# Designing a minibinder against an Asteroideae BAH domain

The surface this binder covers, on a BAH domain-containing protein from Asteroideae, centres on a cluster of aromatic side chains with a glutamate beside them. Around it lie loops offering acidic groups, an exposed leucine and backbone hydrogen-bonding partners. All structures and binding effects here are computed, so however plausible, they remain unmeasured predictions.

Target sequence: MAKTKPGKKDLDSYTIKGRNKVVRPGDCVLLRPSDSDKPPYVARVEKLEADHRNNVKVRVRWYYRPEESLGGRRQFHGVKELFLSDHYDMQSAHTIEGKCIVHSFKNYTKLDNVGTEDYFSRFEYKAATGAFTPDRVTVYYKCEMPYNPDDLMVQCEGC

Starting binder, 63 residues: MEMLDYLQPVSGGLEERQFIIFIQQLLRRRGLTVADFNAMSPEEKEAFRRAFEEKIEEFKARQ

Predicted structure:
């Protein structure tokens, strides 16, 4: 649990500038670097606070895209797959461009339509070591390998 | 993060996250993790920085 520093104030919510969307702790958000044409970063909001100048800051827990991970994107990774990392950070709420939903893998495969702000996660990722939970090494035998939900050819029963 | 203290990104915020990812990819070329970098001696860290100095400075210049 993140703690508010002295001289800062906890907030229950933040309204995205120029939008009618409210962000609360537990929500997932899209953040875009000012100088990037890449897809926005995805994070889970852990806490909202105002600093002593009333600037709104967000404490986040980053999701990593497979391309951003040490091991890179693999064949079994879905287009909308993210890893919930152990990398926490503090960012200006001003960089939030929108909200998104990061589903469990099970719920993601049940969606009738995958929207532009729908993602899923099934692995936690340790940024310093590149390790995953659950450990992917233990599932690298073919029938136990995680499958790509975007690949409709073959799925392993019991995975 | 100890790596950031040594390699000194241009600024904080989202650019810092981009820098972390960039350095992780350089480490991957050597079969290393961030944890490996943090465990390096000061001399080893400097050897890494010098080996990738041009790429690191190019990245910083784009920030």
């Amino acid at each position: 649990m993140a703690k508010t520093k002295p001289g800062k104030k906890d907030l229950d919510s933040y309204t995205i500038k120029g939008r009618n969307k409210v962000v609360r702790p537990g929500d997932c958000v899209l953040l875009r670097p000012s100088d990037s044409d890449k897809p926005p970063y995805v994070a889970r909001v852990e806490k909202l606070e105002a600093d002593h100048r009333n600037n709104v800051k967000v404490r986040v827990r980053w999701y990593y895209r497979p391309e951003e991970s040490l091991g890179g994107r693999r064949q079994f990774h879905g287009v909308k797959e993210l890893f919930l990392s152990d990398h926490y950070d503090m960012q200006s709420a001003h960089t939030i461009e929108g909200k998104c939903i990061v589903h469990s893998f099970k719920n993601y495969t049940k969606l009738d339509n995958v929207g532009t702000e729908d993602y899923f996660s099934r692995f936690e990722y340790k940024a310093a070591t590149g390790a995953f939970t659950p450990d992917r090494v233990t599932v690298y035998y073919k029938c136990e390998m995680p499958y790509n939900p975007d690949d409709l050819m073959v799925q392993c029963e019991g995975c | 993060m100890e790596m950031l203290d040594y390699l000194q990104p241009v600024s904080g915020g989202l650019e810092e996250r981009q820098f972390i990812i960039f350095i992780q990819q350089l480490l991957r070329r050597r079969g290393l993790t961030v944890a490996d970098f943090n465990a390096m001696s000061p001399e080893e860290k400097e050897a890494f920085r010098r080996a990738f100095e041009e790429k690191i400075e190019e990245f910083k210049a784009r920030q």

The aromatics are the target's Y41, W62 and Y64, and the glutamate is E68. The binder lays its second helix across them, while its flanking segments reach the target's S34, Q91 and A127–T129. Each variant is built on, and compared with, the best design so far, called the incumbent. Changed residues always belong to the binder, and the partners named for them belong to the target.

## 1. I20→Q

I20, on the second helix, only grazes the target's Y64 and H87. With I20→Q, the modelled complex seems more tightly bound, and this variant becomes the incumbent.

Q20 hydrogen-bonds to Y64, which may explain the gain, since an amide can use a polar partner that isoleucine cannot. Nearby, the binder's I21 moves its packing from Y64 to Y41, and its Q24 gains a hydrogen bond to the backbone of E68.

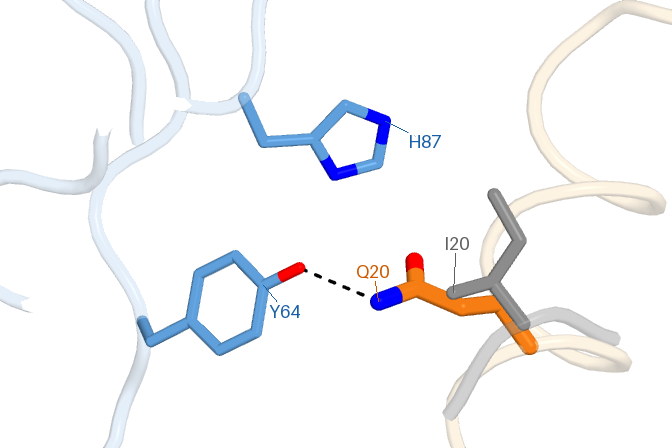
I20→Q beside the target's Y64 and H87, with the old side chain gray, the new one orange and target residues blue. The close-ups each come from a single predicted structure, whose polar contacts are dashed; a bond that most other predictions lack is treated as absent in the text.

## 2. Q24→M and R28→Q

Further along that helix, Q24 bonds to the E68 backbone and rests on L70, while R28 bonds to the G71 backbone. Following both changes, the binder is predicted to bind much less tightly.

M24 lies against H87 instead, Q28 just brushes A128 and T129, and the binder's Q20 switches from Y64 to H87. Losing the hold on the E68–G71 stretch probably hurts, though neither change can be blamed alone.

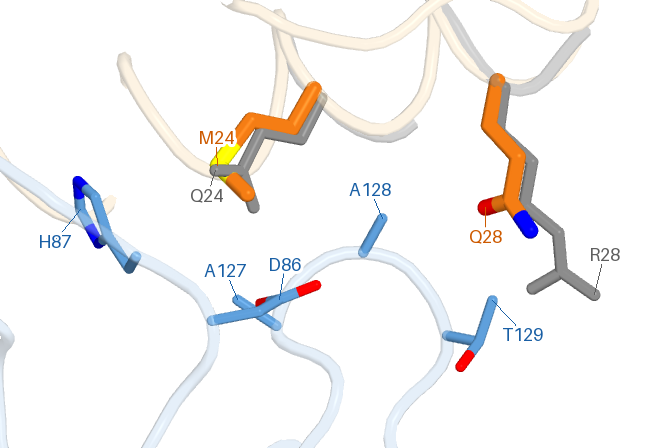
Q24→M and R28→Q near the target's H87, A128 and T129, with the old binder laid onto the new pose.

## 3. R17→K and R28→E

R17 sits among Y41, W62 and Y64, hydrogen-bonds to the Y63 backbone and forms a salt bridge with E68. R28 bonds to the G71 backbone. In this double mutant, predicted binding is sharply diminished.

K17 keeps arginine's partners and adds H87. E28 lies on L70, but a carboxylate cannot donate a hydrogen bond as arginine does. That makes position 28 the likelier culprit, although the pair does not isolate it.

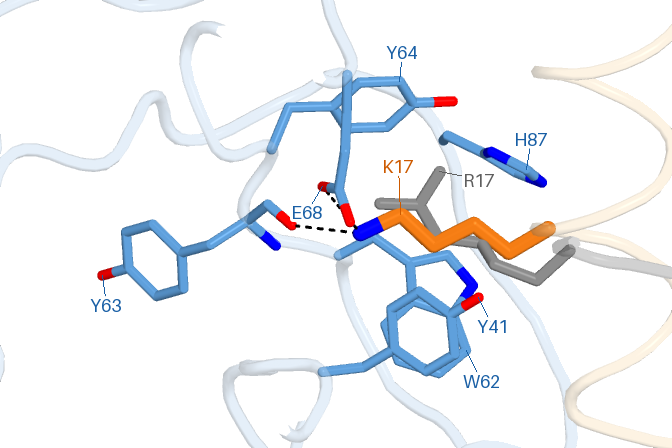
R17→K among the target's Y41, W62, Y64 and E68.

## 4. E16→S

E16, at the start of the second helix, has no stable partner in the incumbent. It would seem that E16→S leaves predicted affinity far lower.

The variant has no reliable placement on the target, and the contacts do not explain why. Serine's weaker preference for helices is one possibility.

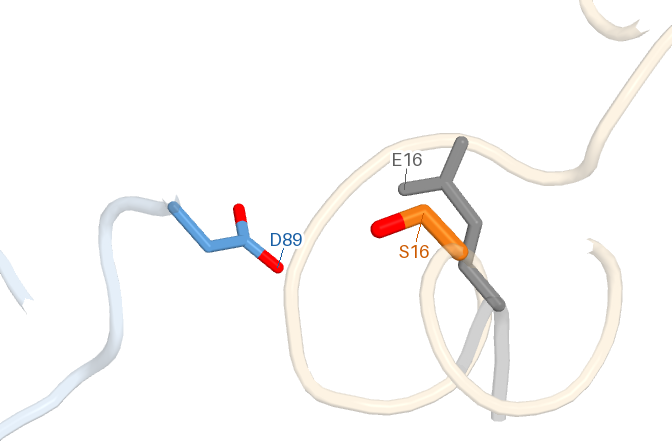
E16→S near the target's D89.

## 5. G13→E and V34→Y

The loop residue G13 hydrogen-bonds through its backbone to Q91. The binder's V34, in the third helix, sits against A128 and shares a backbone hydrogen bond with it. With both changes, the modelled complex seems far more loosely bound.

No dependable binding arrangement emerges. Both sites rely on close backbone approach, which a larger side chain at either could obstruct.

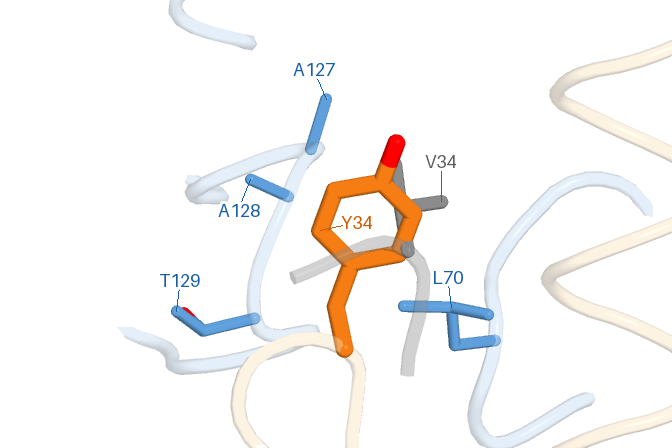
V34→Y near the target's A127, A128 and T129, with the variant laid onto the earlier design's pose.

## 6. R17→M

R17 again supplies aromatic packing, the Y63 backbone bond and the E68 salt bridge. Following R17→M, the binder is expected to bind much less tightly.

The model cannot place it with confidence. Methionine is long and flexible but uncharged, so the site appears to need more than packing. Aromatic faces attract cations, and E68 offers a countercharge.

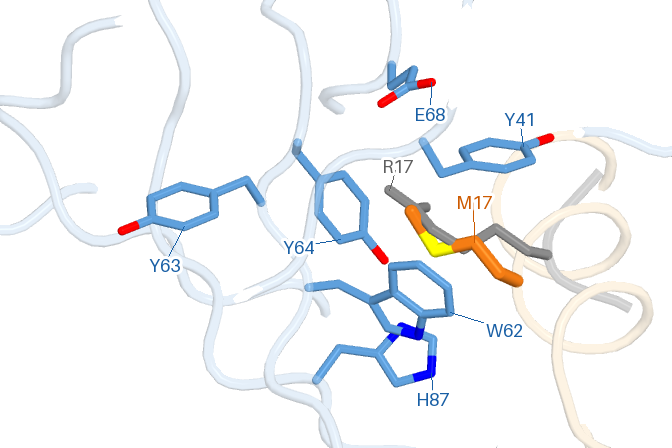
R17→M at the target's Y41, W62, Y64 and E68.

## 7. R17→E

This change reverses the charge held between the aromatic rings and E68. For the R17→E mutant, computed binding is greatly diminished.

Again, no trustworthy pose appears. A carboxylate would likely repel E68 and sit poorly against electron-rich rings, supporting the case for a cation here.

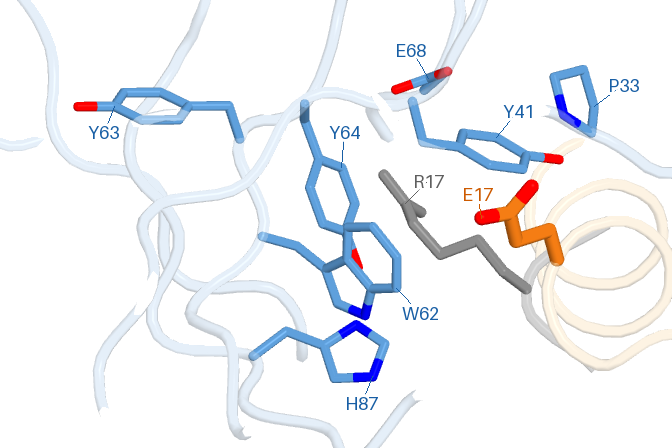
R17→E near the target's Y41, W62, Y64 and E68, with the variant laid onto the earlier design's pose.

## 8. T33→M

T33, in the loop before the third helix, leans on T129. It would seem that T33→M leaves predicted affinity lower.

M33 touches the same residue and finds nothing new, so the contacts give no clear cause. Threonine often caps the start of a helix, a job methionine does poorly.

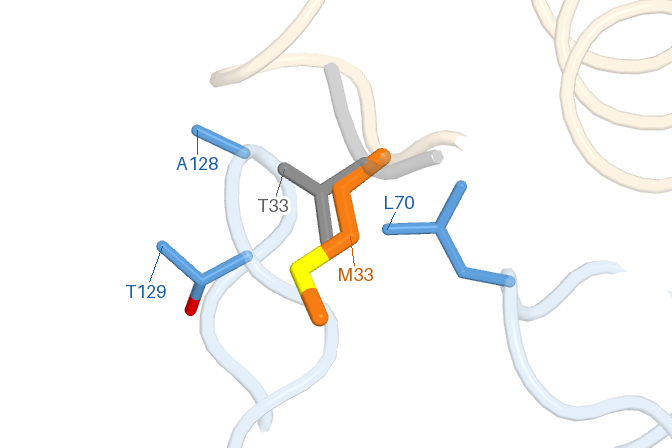
T33→M beside the target's L70, A128 and T129.

## 9. R17→K and Q24→H

R17 occupies the aromatic cluster, and Q24 touches L70 and bonds to the E68 backbone. With R17→K and Q24→H, the modelled complex seems more tightly bound. Both changes are carried forward in the new incumbent.

K17 retains arginine's interactions. H24 stays on L70 and hydrogen-bonds to Y125 and the A127 backbone, plausibly tying these target regions together. The whole pose also shifts: the binder's E16 gains H87 and D89, and its Q18 gains S34, while its G13 loses the bond to Q91. The credit cannot be divided between the changes, but lysine is evidently tolerated, which adds to the suspicion on R28→E in variant 3.

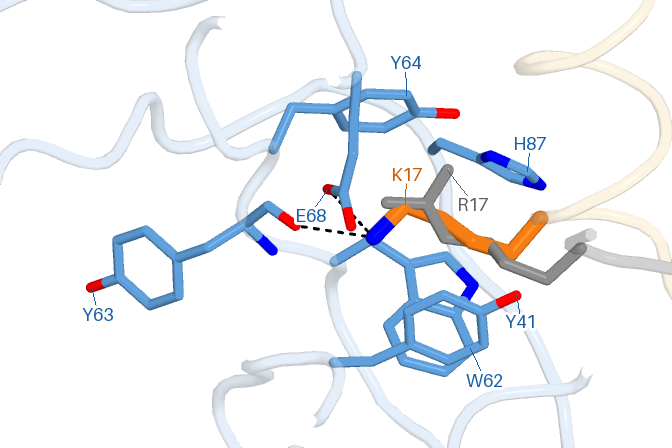
R17→K with the target's Y41, W62, Y63, Y64 and E68.

## 10. Q18→Y

Q18, on the second helix, lies against the target's S34 and hydrogen-bonds to Y41. Following Q18→Y, the binder is predicted to bind far less tightly.

It finds no convincing position on the target. A bulky, rigid ring may not fit where the slender amide does.

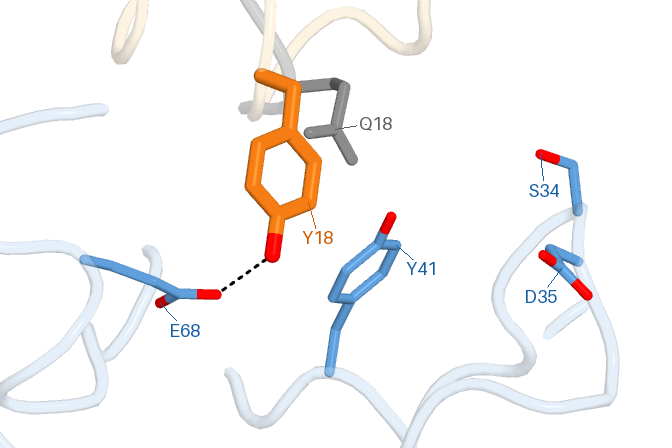
Q18→Y near the target's S34, D35 and Y41.

## 11. I21→V and L27→A

On the same helix, I21 rests against E68 and L27 against L70. In the mutant with both side chains shortened, predicted binding is strongly diminished.

V21 still reaches E68, but A27 hardly meets L70, and the binder's Q18 loses S34. Reduced hydrophobic coverage of L70 is a reasonable explanation, though valine may contribute too.

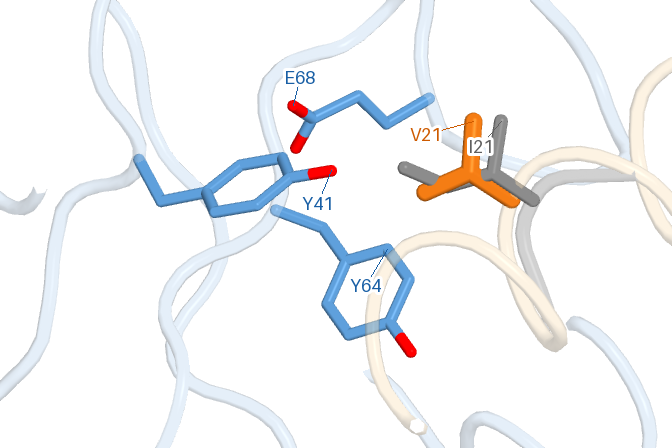
I21→V near the target's Y41, Y64 and E68.

## 12. R28→K

In this incumbent, R28 bonds to the S69 backbone and lies against G72. It would seem that R28→K leaves predicted affinity far lower.

No reliable pose is found, even though the charge is conserved. Arginine's reach and flat, hydrogen-donating guanidinium may suit this glycine-rich loop in a way that lysine, glutamine and glutamate cannot match.

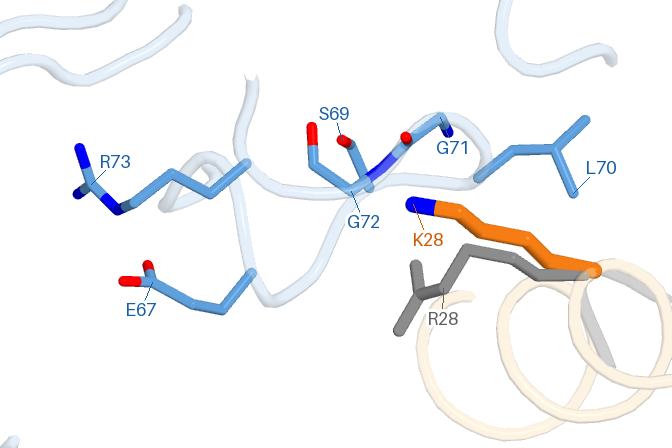
R28→K near the target's S69, G71 and G72, with the variant laid onto the earlier design's pose.

## 13. Q18→S and Q20→V

Q18 contacts S34 and bonds to Y41, while Q20 now only skims Y64, H87, A127 and A128. With both changes, the modelled complex seems much more loosely bound.

S18 keeps the Y41 bond but loses S34, and V20 settles on Y64. The binder's R62 also loses its salt bridge to D35. A weaker grip on the S34–D35 loop could be responsible, as could placing two poor helix formers close together.

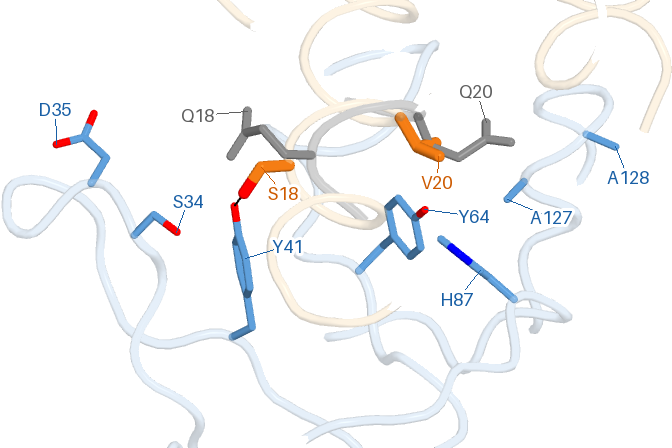
Q18→S and Q20→V near the target's S34, Y41 and Y64.

## 14. H24→V

H24 touches L70 and hydrogen-bonds to Y125 and the A127 backbone. Following H24→V, the binder is expected to bind much less tightly.

Its placement becomes uncertain. Valine is short and has no side-chain hydrogen bonds to offer. Together with the methionine in variant 2, this suggests that position 24 needs a polar group.

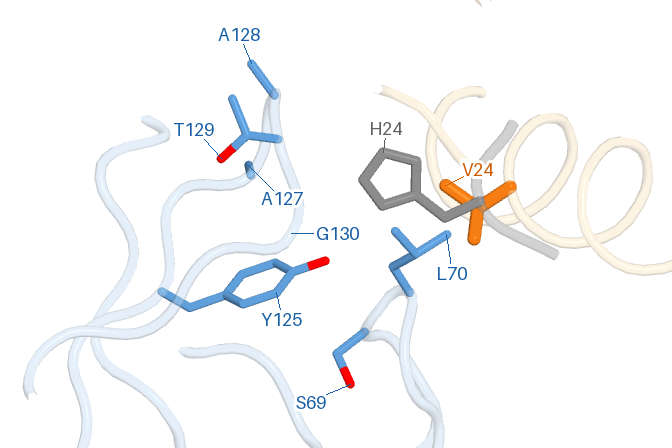
H24→V among the target's L70, Y125 and A127.

## 15. R62→Y

The binder's R62, in its fourth helix, forms a salt bridge with D35. For the R62→Y mutant, predicted binding is roughly preserved, and the incumbent stays.

Y62 has no lasting contact. The bridge may be worth little, as exposed ones often are, or its loss may be offset by new packing of the binder's Q20, I21 and H24 on A127, Y41 and Y64, respectively.

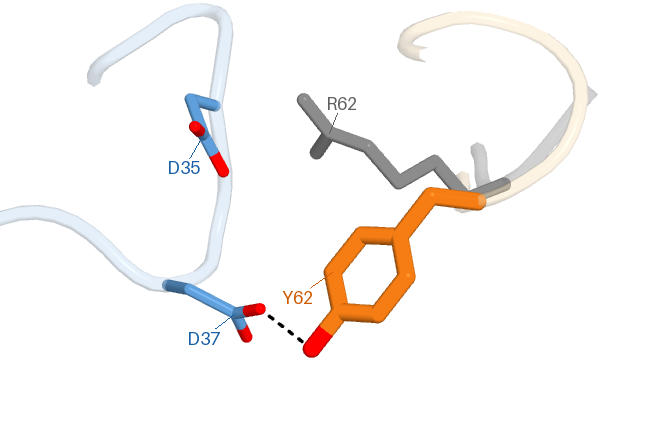
R62→Y near the target's D35 and D37.

## 16. V34→I and F59→K

The binder's V34 rests on T129, and its F59, in the fourth helix, covers the target's S34 and D35. It would seem that this pair of changes leaves predicted affinity far lower.

No credible pose results. Lysine might be expected to suit D35, but removing the ring could cost packing at the interface or within the binder. Crowding by isoleucine cannot be excluded.

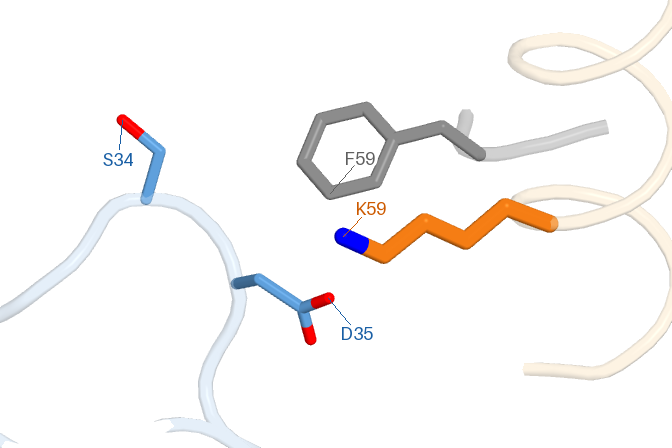
F59→K near the target's S34 and D35, with the variant laid onto the earlier design's pose.

## 17. I21→E

I21 lies directly against E68. With I21→E, the modelled complex seems far more loosely bound.

The binder has no well-defined position. The new carboxylate would probably repel E68, right beside its salt bridge with the binder's K17.

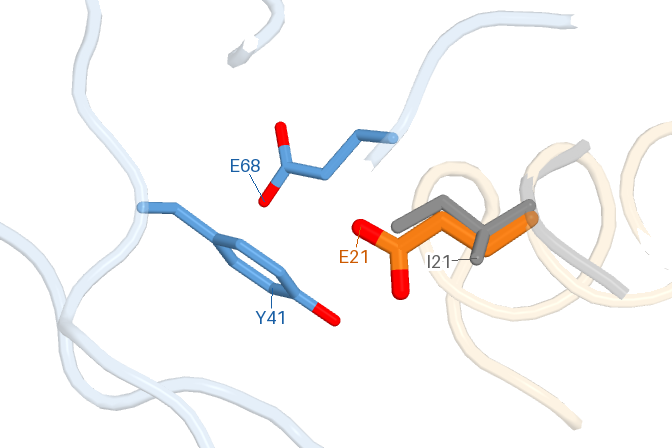
I21→E near the target's Y41 and E68, with the variant laid onto the earlier design's pose.

## 18. I21→L and L32→R

I21 contacts E68, while L32, in the loop after the second helix, only brushes L70. Following both changes, the binder is predicted to bind much less tightly.

L21 spreads across Y41, Y64 and E68, and R32 remains marginal. Meanwhile, the binder's K17 loses Y64 and its E16 loses H87 and D89. Leucine may displace its neighbours, or arginine may disturb the binder's fold. Either way, broader contact at one position does not guarantee a better interface.

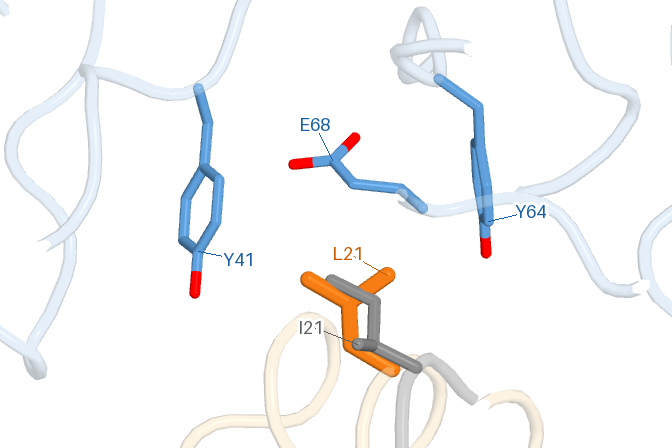
I21→L beside the target's Y41, Y64 and E68.

## 19. Q20→I

Q20 makes only glancing contact with Y64, H87, A127 and A128, and this change restores the starting residue. In the Q20→I mutant, predicted binding is enhanced, and it becomes the incumbent.

I20 nestles against A127. Glutamine's apparent advantage in variant 1 was a hydrogen bond to Y64, which it lacks in the shifted pose. The better residue here seems to depend on how the helix sits.

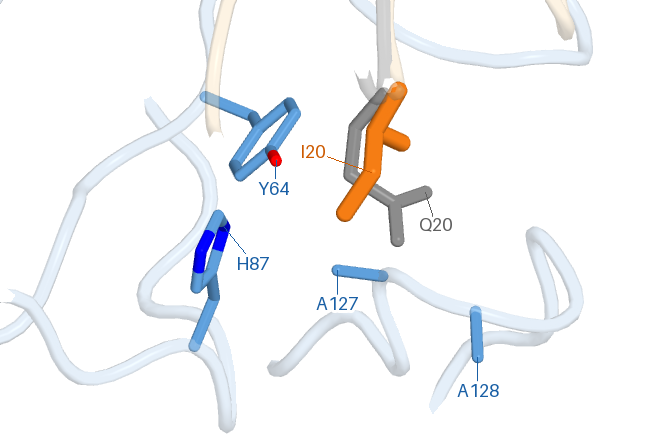
Q20→I among the target's Y64, H87, A127 and A128.

## What this target wants from a binder

The best design is variant 19: MEMLDYLQPVSGGLEEKQFIIFIHQLLRRRGLTVADFNAMSPEEKEAFRRAFEEKIEEFKARQ

It differs from the start only by R17→K and Q24→H, yet is predicted to bind far better, with a confidently modelled interface.

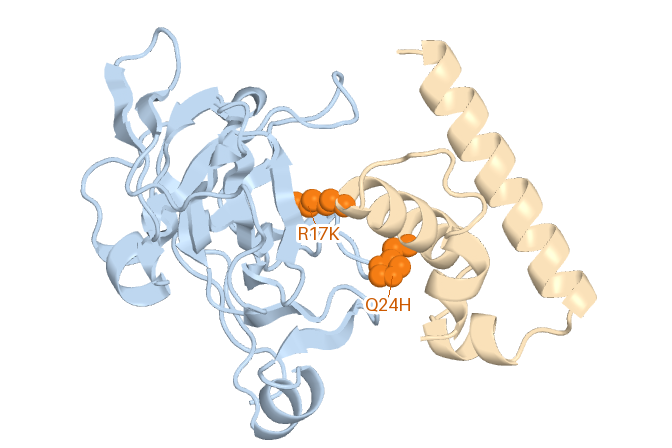
The whole final complex, with the target pale blue, the binder pale orange and side chains that differ from the start as orange spheres.

The predictions favor an interface carried by the binder's second helix. Position 17 needs a cation, lysine or arginine, to sit among the target's Y41, W62 and Y64 and pair with E68. Position 24 prefers a polar side chain, with the final histidine resting on L70 and bonding to the A128 backbone. Position 28 favors arginine specifically, lying along G71 and G72.

Around these, the models favor keeping the binder's E16 by H87, Q18 by S34 and Y41, and T33 before the third helix. In the final pose, isoleucine suits position 20 against A127 and position 21 against E68. The binder's L27, V34 and F59 also look worth keeping, though they are changed only in pairs, whereas its R62 appears replaceable.

The things to avoid are negative charge at positions 17 and 21, a neutral residue at 17, a bulky ring at 18 and a purely hydrophobic side chain at 24. After any shift in pose, recheck earlier choices, because the predicted preference at a position can reverse.